Mutating an antibody against 6-carboxy-5,6,7,8-tetrahydropterin synthase

The target is 6-carboxy-5,6,7,8-tetrahydropterin synthase from Novosphingobium. The antibody Fv sits over one of its helices, the loop that follows, and parts of a neighboring strand and second helix.

Target sequence: MTKALTGASAILQVAHTGPDGRLHGHTYEVTGWWEGEPCAVEMQARLQSWLEKFDHQSLPPRMSRAEDIGRQCMMALGCTAVDVNRPLERLYARIEP

Starting heavy and light chains: VH: EVQLQQSGAEIVRSGASVKLSCAASGFTFNNYAIHWVKQRPEQGLEWIGWIFDAVGFDAYAPKFQGKATMTADTSSNTAYLQLSRLTSEDTAVYFCNGADVLSVTRDRSYWGQGTTLTVSS VL: DVLMTQTPLSLPVSLGDQASISCRSSQSLLNSMGKYRLEWYLQKPGQSPKLLIYKASNRASGVPDRFSGSGSGTDFTLKISRVEAEDLGVYYCFQNLFDSQTFGGGTKLEIK

A model of the two together, with the target as the first chain:
Amino acid sequence: MTKALTGASAILQVAHTGPDGRLHGHTYEVTGWWEGEPCAVEMQARLQSWLEKFDHQSLPPRMSRAEDIGRQCMMALGCTAVDVNRPLERLYARIEP
Amino acid sequence: EVQLQQSGAEIVRSGASVKLSCAASGFTFNNYAIHWVKQRPEQGLEWIGWIFDAVGFDAYAPKFQGKATMTADTSSNTAYLQLSRLTSEDTAVYFCNGADVLSVTRDRSYWGQGTTLTVSS
Amino acid sequence: DVLMTQTPLSLPVSLGDQASISCRSSQSLLNSMGKYRLEWYLQKPGQSPKLLIYKASNRASGVPDRFSGSGSGTDFTLKISRVEAEDLGVYYCFQNLFDSQTFGGGTKLEIK
């Protein structure tokens, strides 16, 4: 029995205050994955709509880590899994239930 | 019926503080960003800030940092704007706006009716 | 802060005229997803603002098709193809890209 996940991605550019009190900027590629074979274009539109609220923003402590962004994305959009990656730095975070 | 109901008009002494409310009915705040907007008599709109309580997020315009404090209470579906150390410059109508962060078409965005604040000397 | 400059400040019209309102931002409003975070609002006297246009060119639900938004980068335009009495009031552009969001100064659309 195979399991199919539908994926959609968007870019997110944000800043956050690190433990040192300094502002740090990052560019993430955020990918949501869904079971049930929903329309990928529709899922991308929803992902983009949610991410746009945070794009170009200074993120709060509860969203400051890639893993935090992923957890919030999963809760908001009902993803089965979320990847929050910085591909240019070759750093990857994956959130699963 | 979906609406945001704001608290009634206030007359408050200079130097005091006031707390304005914006209560949702017909929907819950779960995925809503709440914006606050100021409009002085016969003047334009000024953005005060935004709160998205589900993720602990807020942002204020620089002019309102230290003047305004936004909070939200999801159990009562009510957002609050506190204004401190009031002066005549704070005399204005204050609007709240709630926008569903998941809405692609912006069809779930609601405005309150506004609260008139008058600061007396 | 991003400065939002609207022109004209006052736009007198006759009913049935075409109207055009300009908004210029001090910085590009292009977000990471390729959309311009520029909105247009109408405020009629004694009322709350009403969203007309979002993401520079999309009409909000229930907004007549005589309203259209256009522009890119830092320069944006709202057009009303045939002004009706219900269109009178003050129009505001609004950017919601950055930490501090900013209204333009407003354009009053009024009868000649």

Every structure and binding change here comes from computation, with nothing measured at the bench. Numbering runs sequentially along each chain, rather than by an antibody convention. The parent is the best design so far.

1. Is there any binding benefit from heavy-chain A to D at position 33, with light-chain R to M at 37 and F to G at 98? Yes, a predicted benefit. Heavy-chain D33 forms a new salt bridge with target K53. Light-chain M37 gives up a salt bridge to target E52 but removes a positive charge near K53, while G98 loses the ring contact with target H56 and keeps a backbone hydrogen bond to Q57. Better charge matching around K53 is a plausible cause. This becomes the parent.

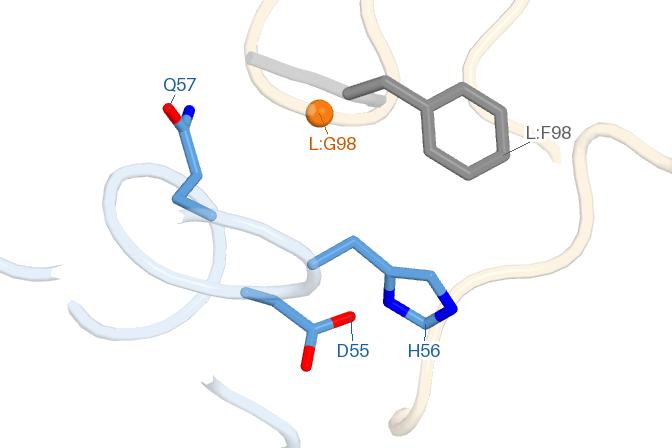
Light-chain F to G at 98 beside target D55, H56 and Q57, with the old side chain gray, the new orange and the target blue. Only one of the repeated predictions is pictured each time, with dashes for its possible hydrogen bonds; the discussion ignores those that don't recur across predictions.

2. What would you expect heavy-chain L to V at 102 and light-chain L to N at 30 to do to binding? Probably weaken it. The valine still touches target W50 and L77, and light-chain position 30 only grazes target H56 either way. The contacts do not explain the decline.

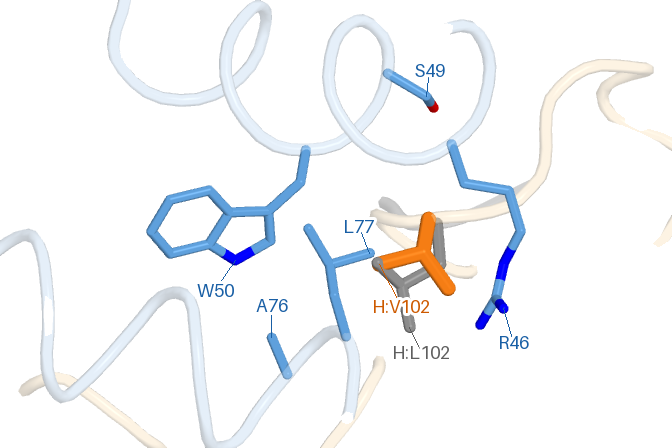
Heavy-chain L to V at 102, with target R46, S49, W50, A76 and L77.

3. Do heavy-chain G to Y at 56 and V to I at 104, with light-chain M to W at 33, strengthen or weaken the complex? They weaken it in the model. The tyrosine hydrogen-bonds to target R62 and the tryptophan to the backbone of target I11. However, heavy-chain A54 loses its backbone bond to R62, and the isoleucine lacks valine's contact with target R46. Added bulk may displace neighbors even as it makes new bonds.

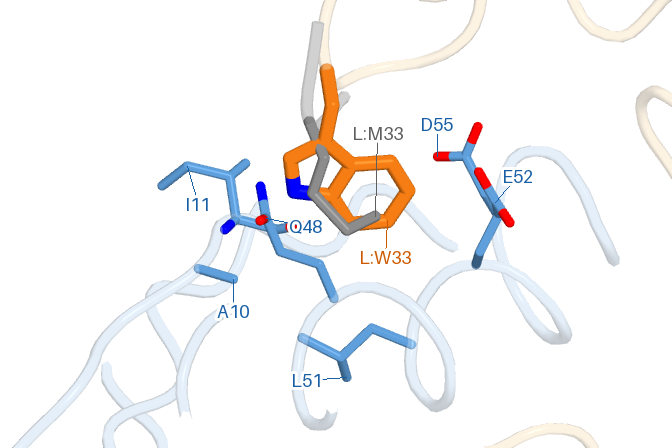
Light-chain M to W at 33, with target A10, I11, Q48, L51, E52 and D55.

4. Does binding benefit from heavy-chain F to K at 57 and V to P at 104, with light-chain D to S at 99? Yes, it is predicted to. The lysine still lies against target P60 and adds hydrogen bonds to Q57 and the S58 backbone, a backbone the light-chain serine no longer holds. The proline keeps contact with target A45. A long side chain with a polar tip seems to suit the target's loop. This variant is the new parent.

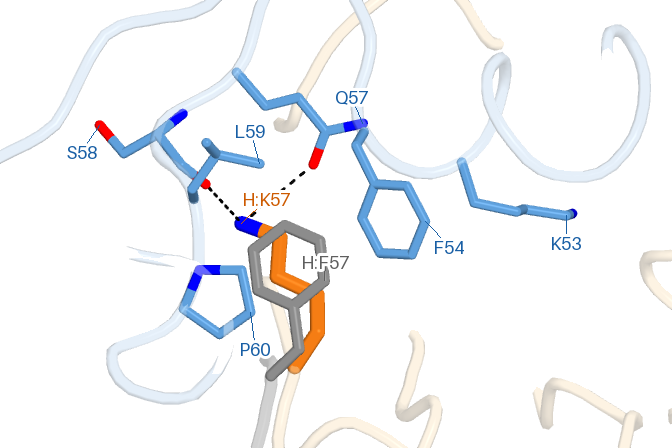
Heavy-chain F to K at 57, with target K53, F54 and Q57 through P60.

5. How would you expect heavy-chain F to Y at 52 and light-chain M to N at 33 to affect binding? They probably strengthen it. The tyrosine keeps its ring against target F54, and now also touches and hydrogen-bonds to target W50. The asparagine trades contacts with target L51, E52 and D55 for a hydrogen bond to the I11 backbone. Both plausibly add a well-placed polar group with little or no extra bulk, and both are carried forward.

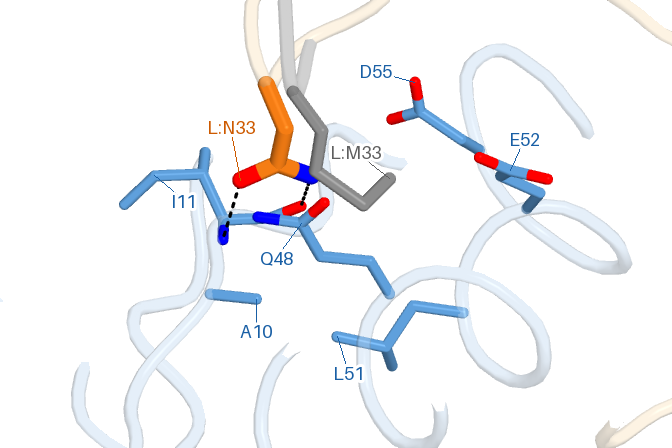
Light-chain M to N at 33, with target A10, I11, Q48, L51, E52 and D55.

6. Is the complex stronger or weaker with heavy-chain V to N at 101 and light-chain N to M at 33? Weaker, by prediction. Heavy-chain N101 keeps valine's backbone bonds to target S49 and W50 and its contact with K53. The methionine returns to the target's helix and forfeits the I11 backbone bond, the more visible loss.

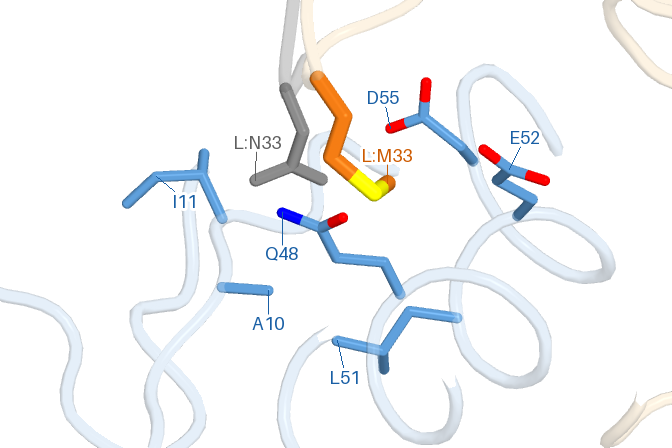
Light-chain N to M at 33, with target A10, I11, Q48, L51, E52 and D55.

7. Any benefit from heavy-chain Y to T at 52 and light-chain S to E at 32? None: they are a large predicted liability. Threonine no longer reaches target W50 or F54. Glutamate gains a hydrogen bond to target H56, but replaces serine's bonds to target D55 with a nearby like charge. Lost packing and repulsion could both contribute.

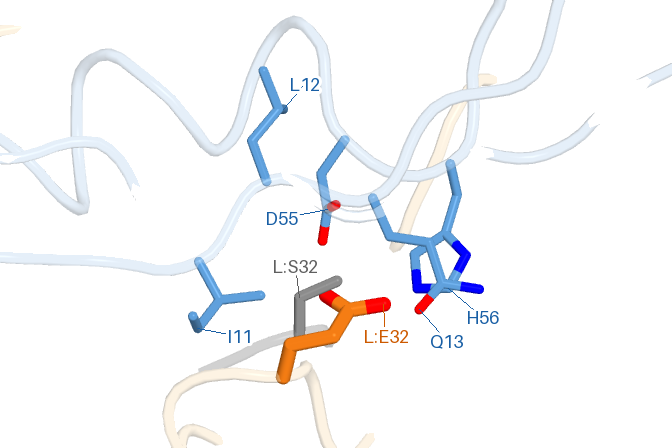
Light-chain S to E at 32, with target I11, L12, Q13, D55 and H56.

8. What should heavy-chain Y to M at 52 and V to K at 55, with light-chain G to N at 98, do to binding? Probably weaken it greatly. Methionine touches target F54 but loses W50. Lysine makes a backbone bond to target R62 but abandons valine's seat against F54, M63 and Q72, a largely nonpolar patch likely to disfavor charge. The asparagine makes little contact.

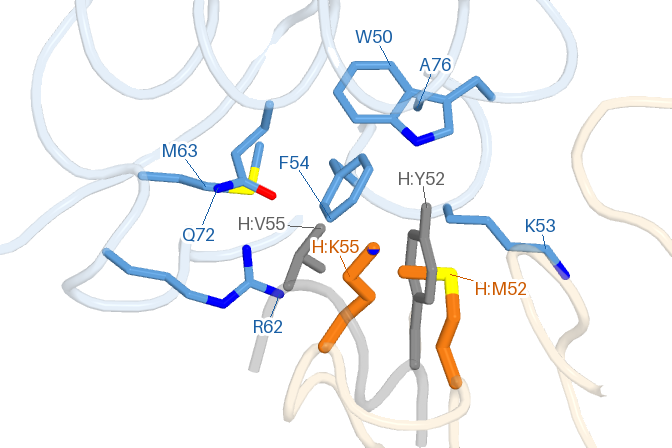
Heavy-chain V to K at 55 and Y to M at 52, with target W50, K53, F54, R62, M63, Q72 and A76.

9. Do heavy-chain D to S at 53 and L to Y at 102, with light-chain G to Y at 98, strengthen or weaken the complex? They are computed to weaken it. The serine preserves the backbone bond to target R62. Heavy-chain Y102 adds contacts with target R46 and A76, and light-chain Y98 settles against H56, while heavy-chain K57 stops packing against target Q57. The extra contact brings no gain, and no cause is clear.

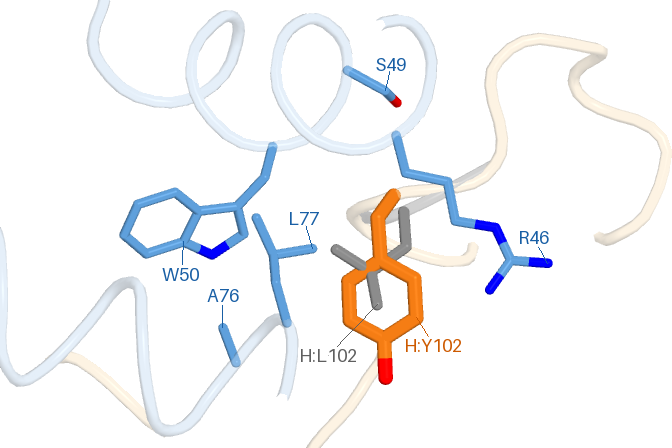
Heavy-chain L to Y at 102, with target R46, S49, W50, A76 and L77.

10. Is anything gained from heavy-chain A to S at 54, L to P at 102 and P to R at 104? No, the set is a predicted liability. P102 gains a backbone bond to target R46 but leaves W50 and L77, and heavy-chain V101 loses its backbone bonds to target S49 and W50. The serine and arginine only skim the target. Proline's restricted backbone may reshape the loop at 102.

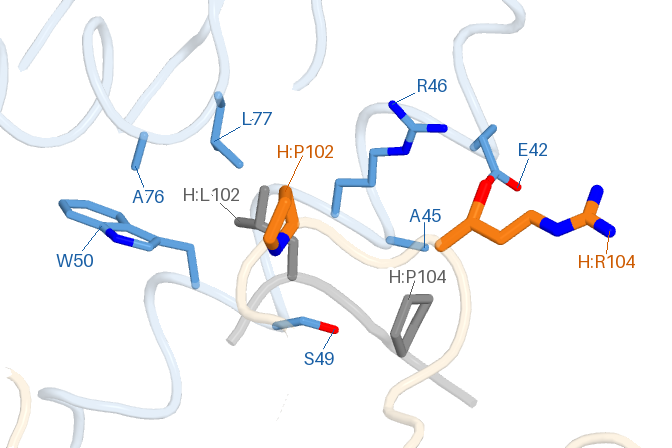
Heavy-chain L to P at 102 and P to R at 104, with target E42, A45, R46, S49, W50, A76 and L77.

11. What do you expect from heavy-chain D to K at 33, K to Q at 57 and S to H at 103? Probably much weaker binding. The charge reversal removes the salt bridge to target K53, and heavy-chain W50 loses touch with K53 too. Glutamine keeps a hydrogen bond to target Q57 but misses the S58 backbone, and histidine drops the backbone bond to target S49. With so many polar links gone, no single mutation can be blamed.

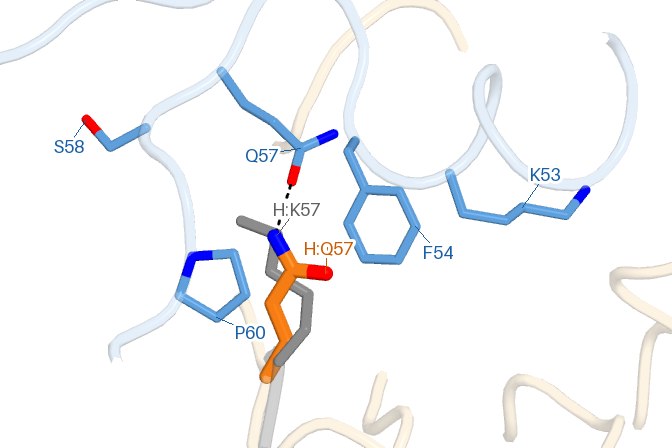
Heavy-chain K to Q at 57, with target K53, F54, Q57, S58 and P60.

12. Do heavy-chain G to Y at 56 and P to T at 104, with light-chain N to L at 31, tighten or loosen the complex? They loosen it sharply in the model. The tyrosine again bonds to target R62, but neighboring heavy-chain K57 loses its bond to the S58 backbone. The threonine still touches target A45. Leucine presses against target E52 and D55, probably a poor setting for a nonpolar group.

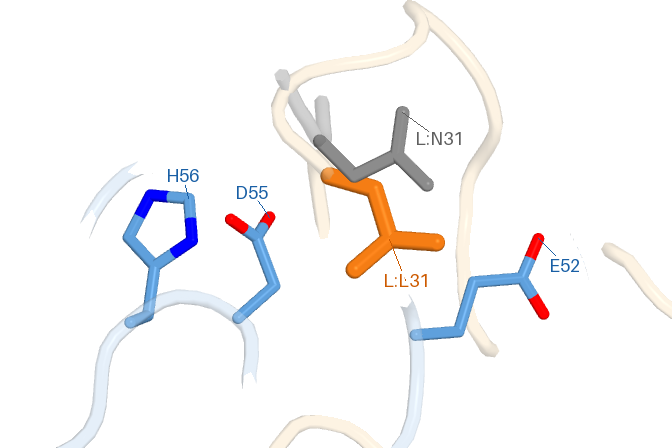
Light-chain N to L at 31, with target E52, D55 and H56.

13. Any binding benefit from light-chain L to N at 30 and N to H at 31? None; the prediction worsens. N30 loses the faint contact with target H56. The histidine hydrogen-bonds to target D55, but light-chain S32 loses its backbone bond to D55 and its contact with I11. The new bond may come at its neighbor's expense.

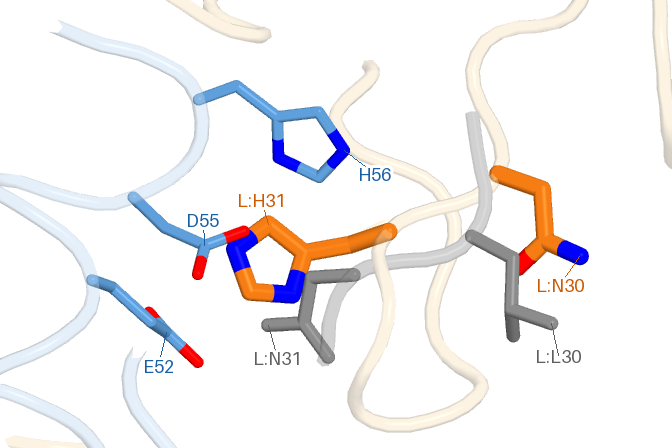
Light-chain N to H at 31 and L to N at 30, with target E52, D55 and H56.

14. What would heavy-chain Y to H at 52 and light-chain L to D at 30 do to binding? Probably weaken it severely. Histidine keeps no steady contact where tyrosine held target W50 and F54, while aspartate, like leucine, just brushes target H56. A smaller, more polar ring appears unable to replace tyrosine.

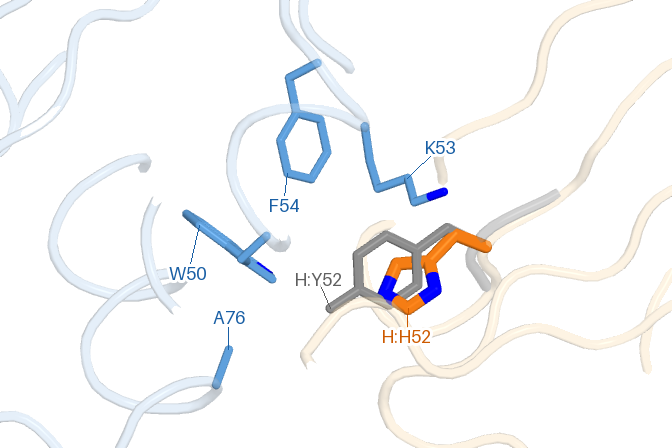
Heavy-chain Y to H at 52, with target W50, K53, F54 and A76.

15. Do heavy-chain T to S at 28 and K to F at 57, with light-chain N to M at 33, strengthen or weaken the complex? The model says they weaken it. Heavy-chain position 28 stays clear of the target. The two reversions still pack well but shed hydrogen bonds to target Q57, S58 and I11, suggesting that packing alone is second best here.

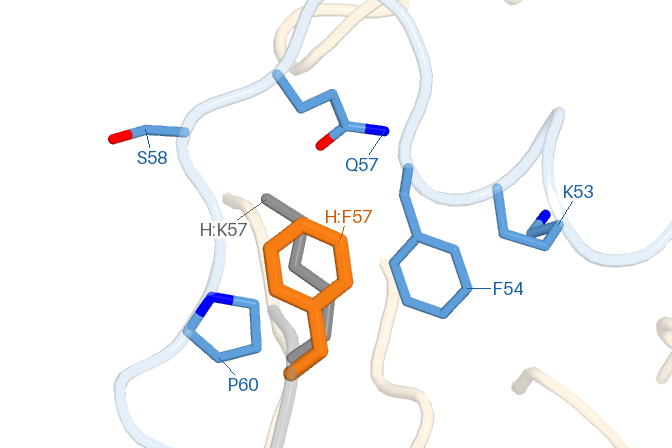
Heavy-chain K to F at 57, with target K53, F54, Q57, S58 and P60.

16. Does binding gain from heavy-chain D to P at 53, with light-chain N to M at 33 and M to I at 37? No, it is predicted to suffer. Proline retains the backbone bond to target R62. Methionine again gives up the bond to target I11, isoleucine falls short of target E52, and light-chain L97 leaves target H56. The light chain's looser hold is the likelier cause.

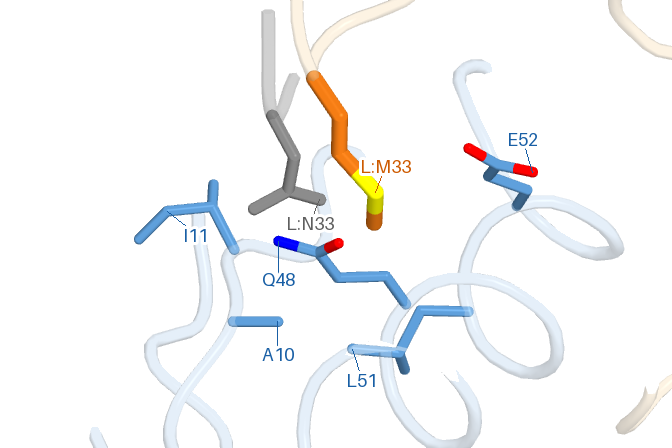
Light-chain N to M at 33, with target A10, I11, Q48, L51 and E52.

17. What would you expect of heavy-chain D to E at 33 and V to I at 55, with light-chain L to K at 97? Probably far weaker binding. Glutamate keeps the salt bridge to target K53, and isoleucine keeps valine's contacts. Yet the lysine loses target H56, heavy-chain W50 leaves target K53, and heavy-chain Y52 leaves target F54. Even slightly larger side chains may unsettle their neighbors.

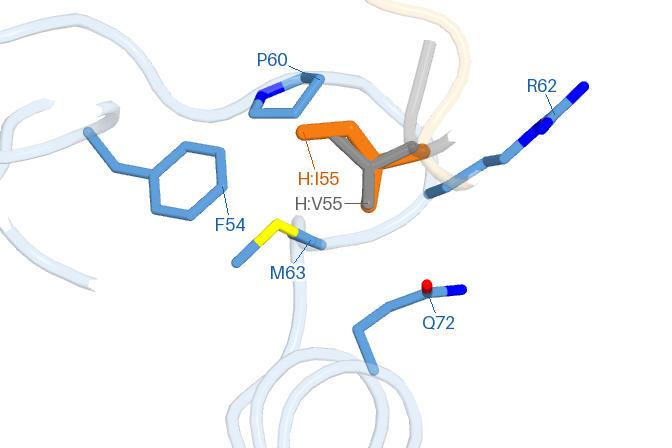
Heavy-chain V to I at 55, with target F54, P60, R62, M63 and Q72.

The best design is variant 5, which includes the mutations of variants 1 and 4. It has a confidently modelled interface and is predicted to bind far better than the start.

Final sequences: VH: EVQLQQSGAEIVRSGASVKLSCAASGFTFNNYDIHWVKQRPEQGLEWIGWIYDAVGKDAYAPKFQGKATMTADTSSNTAYLQLSRLTSEDTAVYFCNGADVLSPTRDRSYWGQGTTLTVSS VL: DVLMTQTPLSLPVSLGDQASISCRSSQSLLNSNGKYMLEWYLQKPGQSPKLLIYKASNRASGVPDRFSGSGSGTDFTLKISRVEAEDLGVYYCFQNLGSSQTFGGGTKLEIK

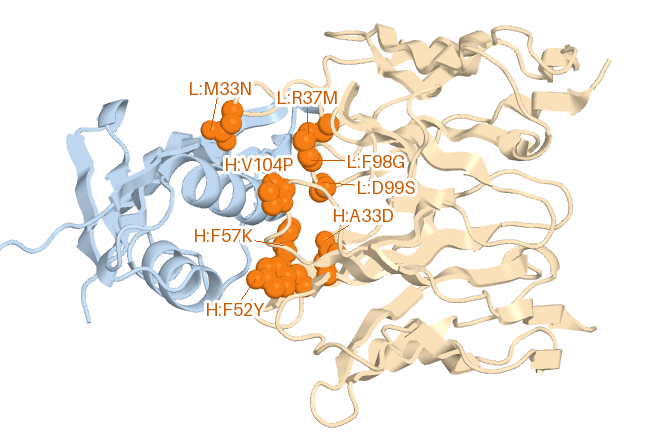
The final complex, with the target pale blue, the antibody pale orange and side chains that differ from the start as orange spheres.

Since no mutation was tested alone, the preferences at each position are inferences. On the heavy chain, the predictions favor a short acid at 33 facing target K53, tyrosine at 52 against target W50 and F54, and a compact nonpolar residue at 55 beside target M63. They also favor lysine at 57, bonding to the target's Q57 and S58. Heavy-chain 101 and 103 hold the target's helix through backbone bonds, with leucine at 102 against target W50 and L77 and proline at 104 against A45.

On the light chain, the predictions favor serine at 32 for target D55, asparagine at 33 for the I11 backbone, methionine at 37 and lysine at 55 for E52, and leucine at 97 for H56, with small residues at 98 and 99. They disfavor positive charge near target K53, negative charge near D55, proline at heavy-chain 102, and bulk that wins a new contact while disturbing established ones, as tyrosine at heavy-chain 56 seems to do.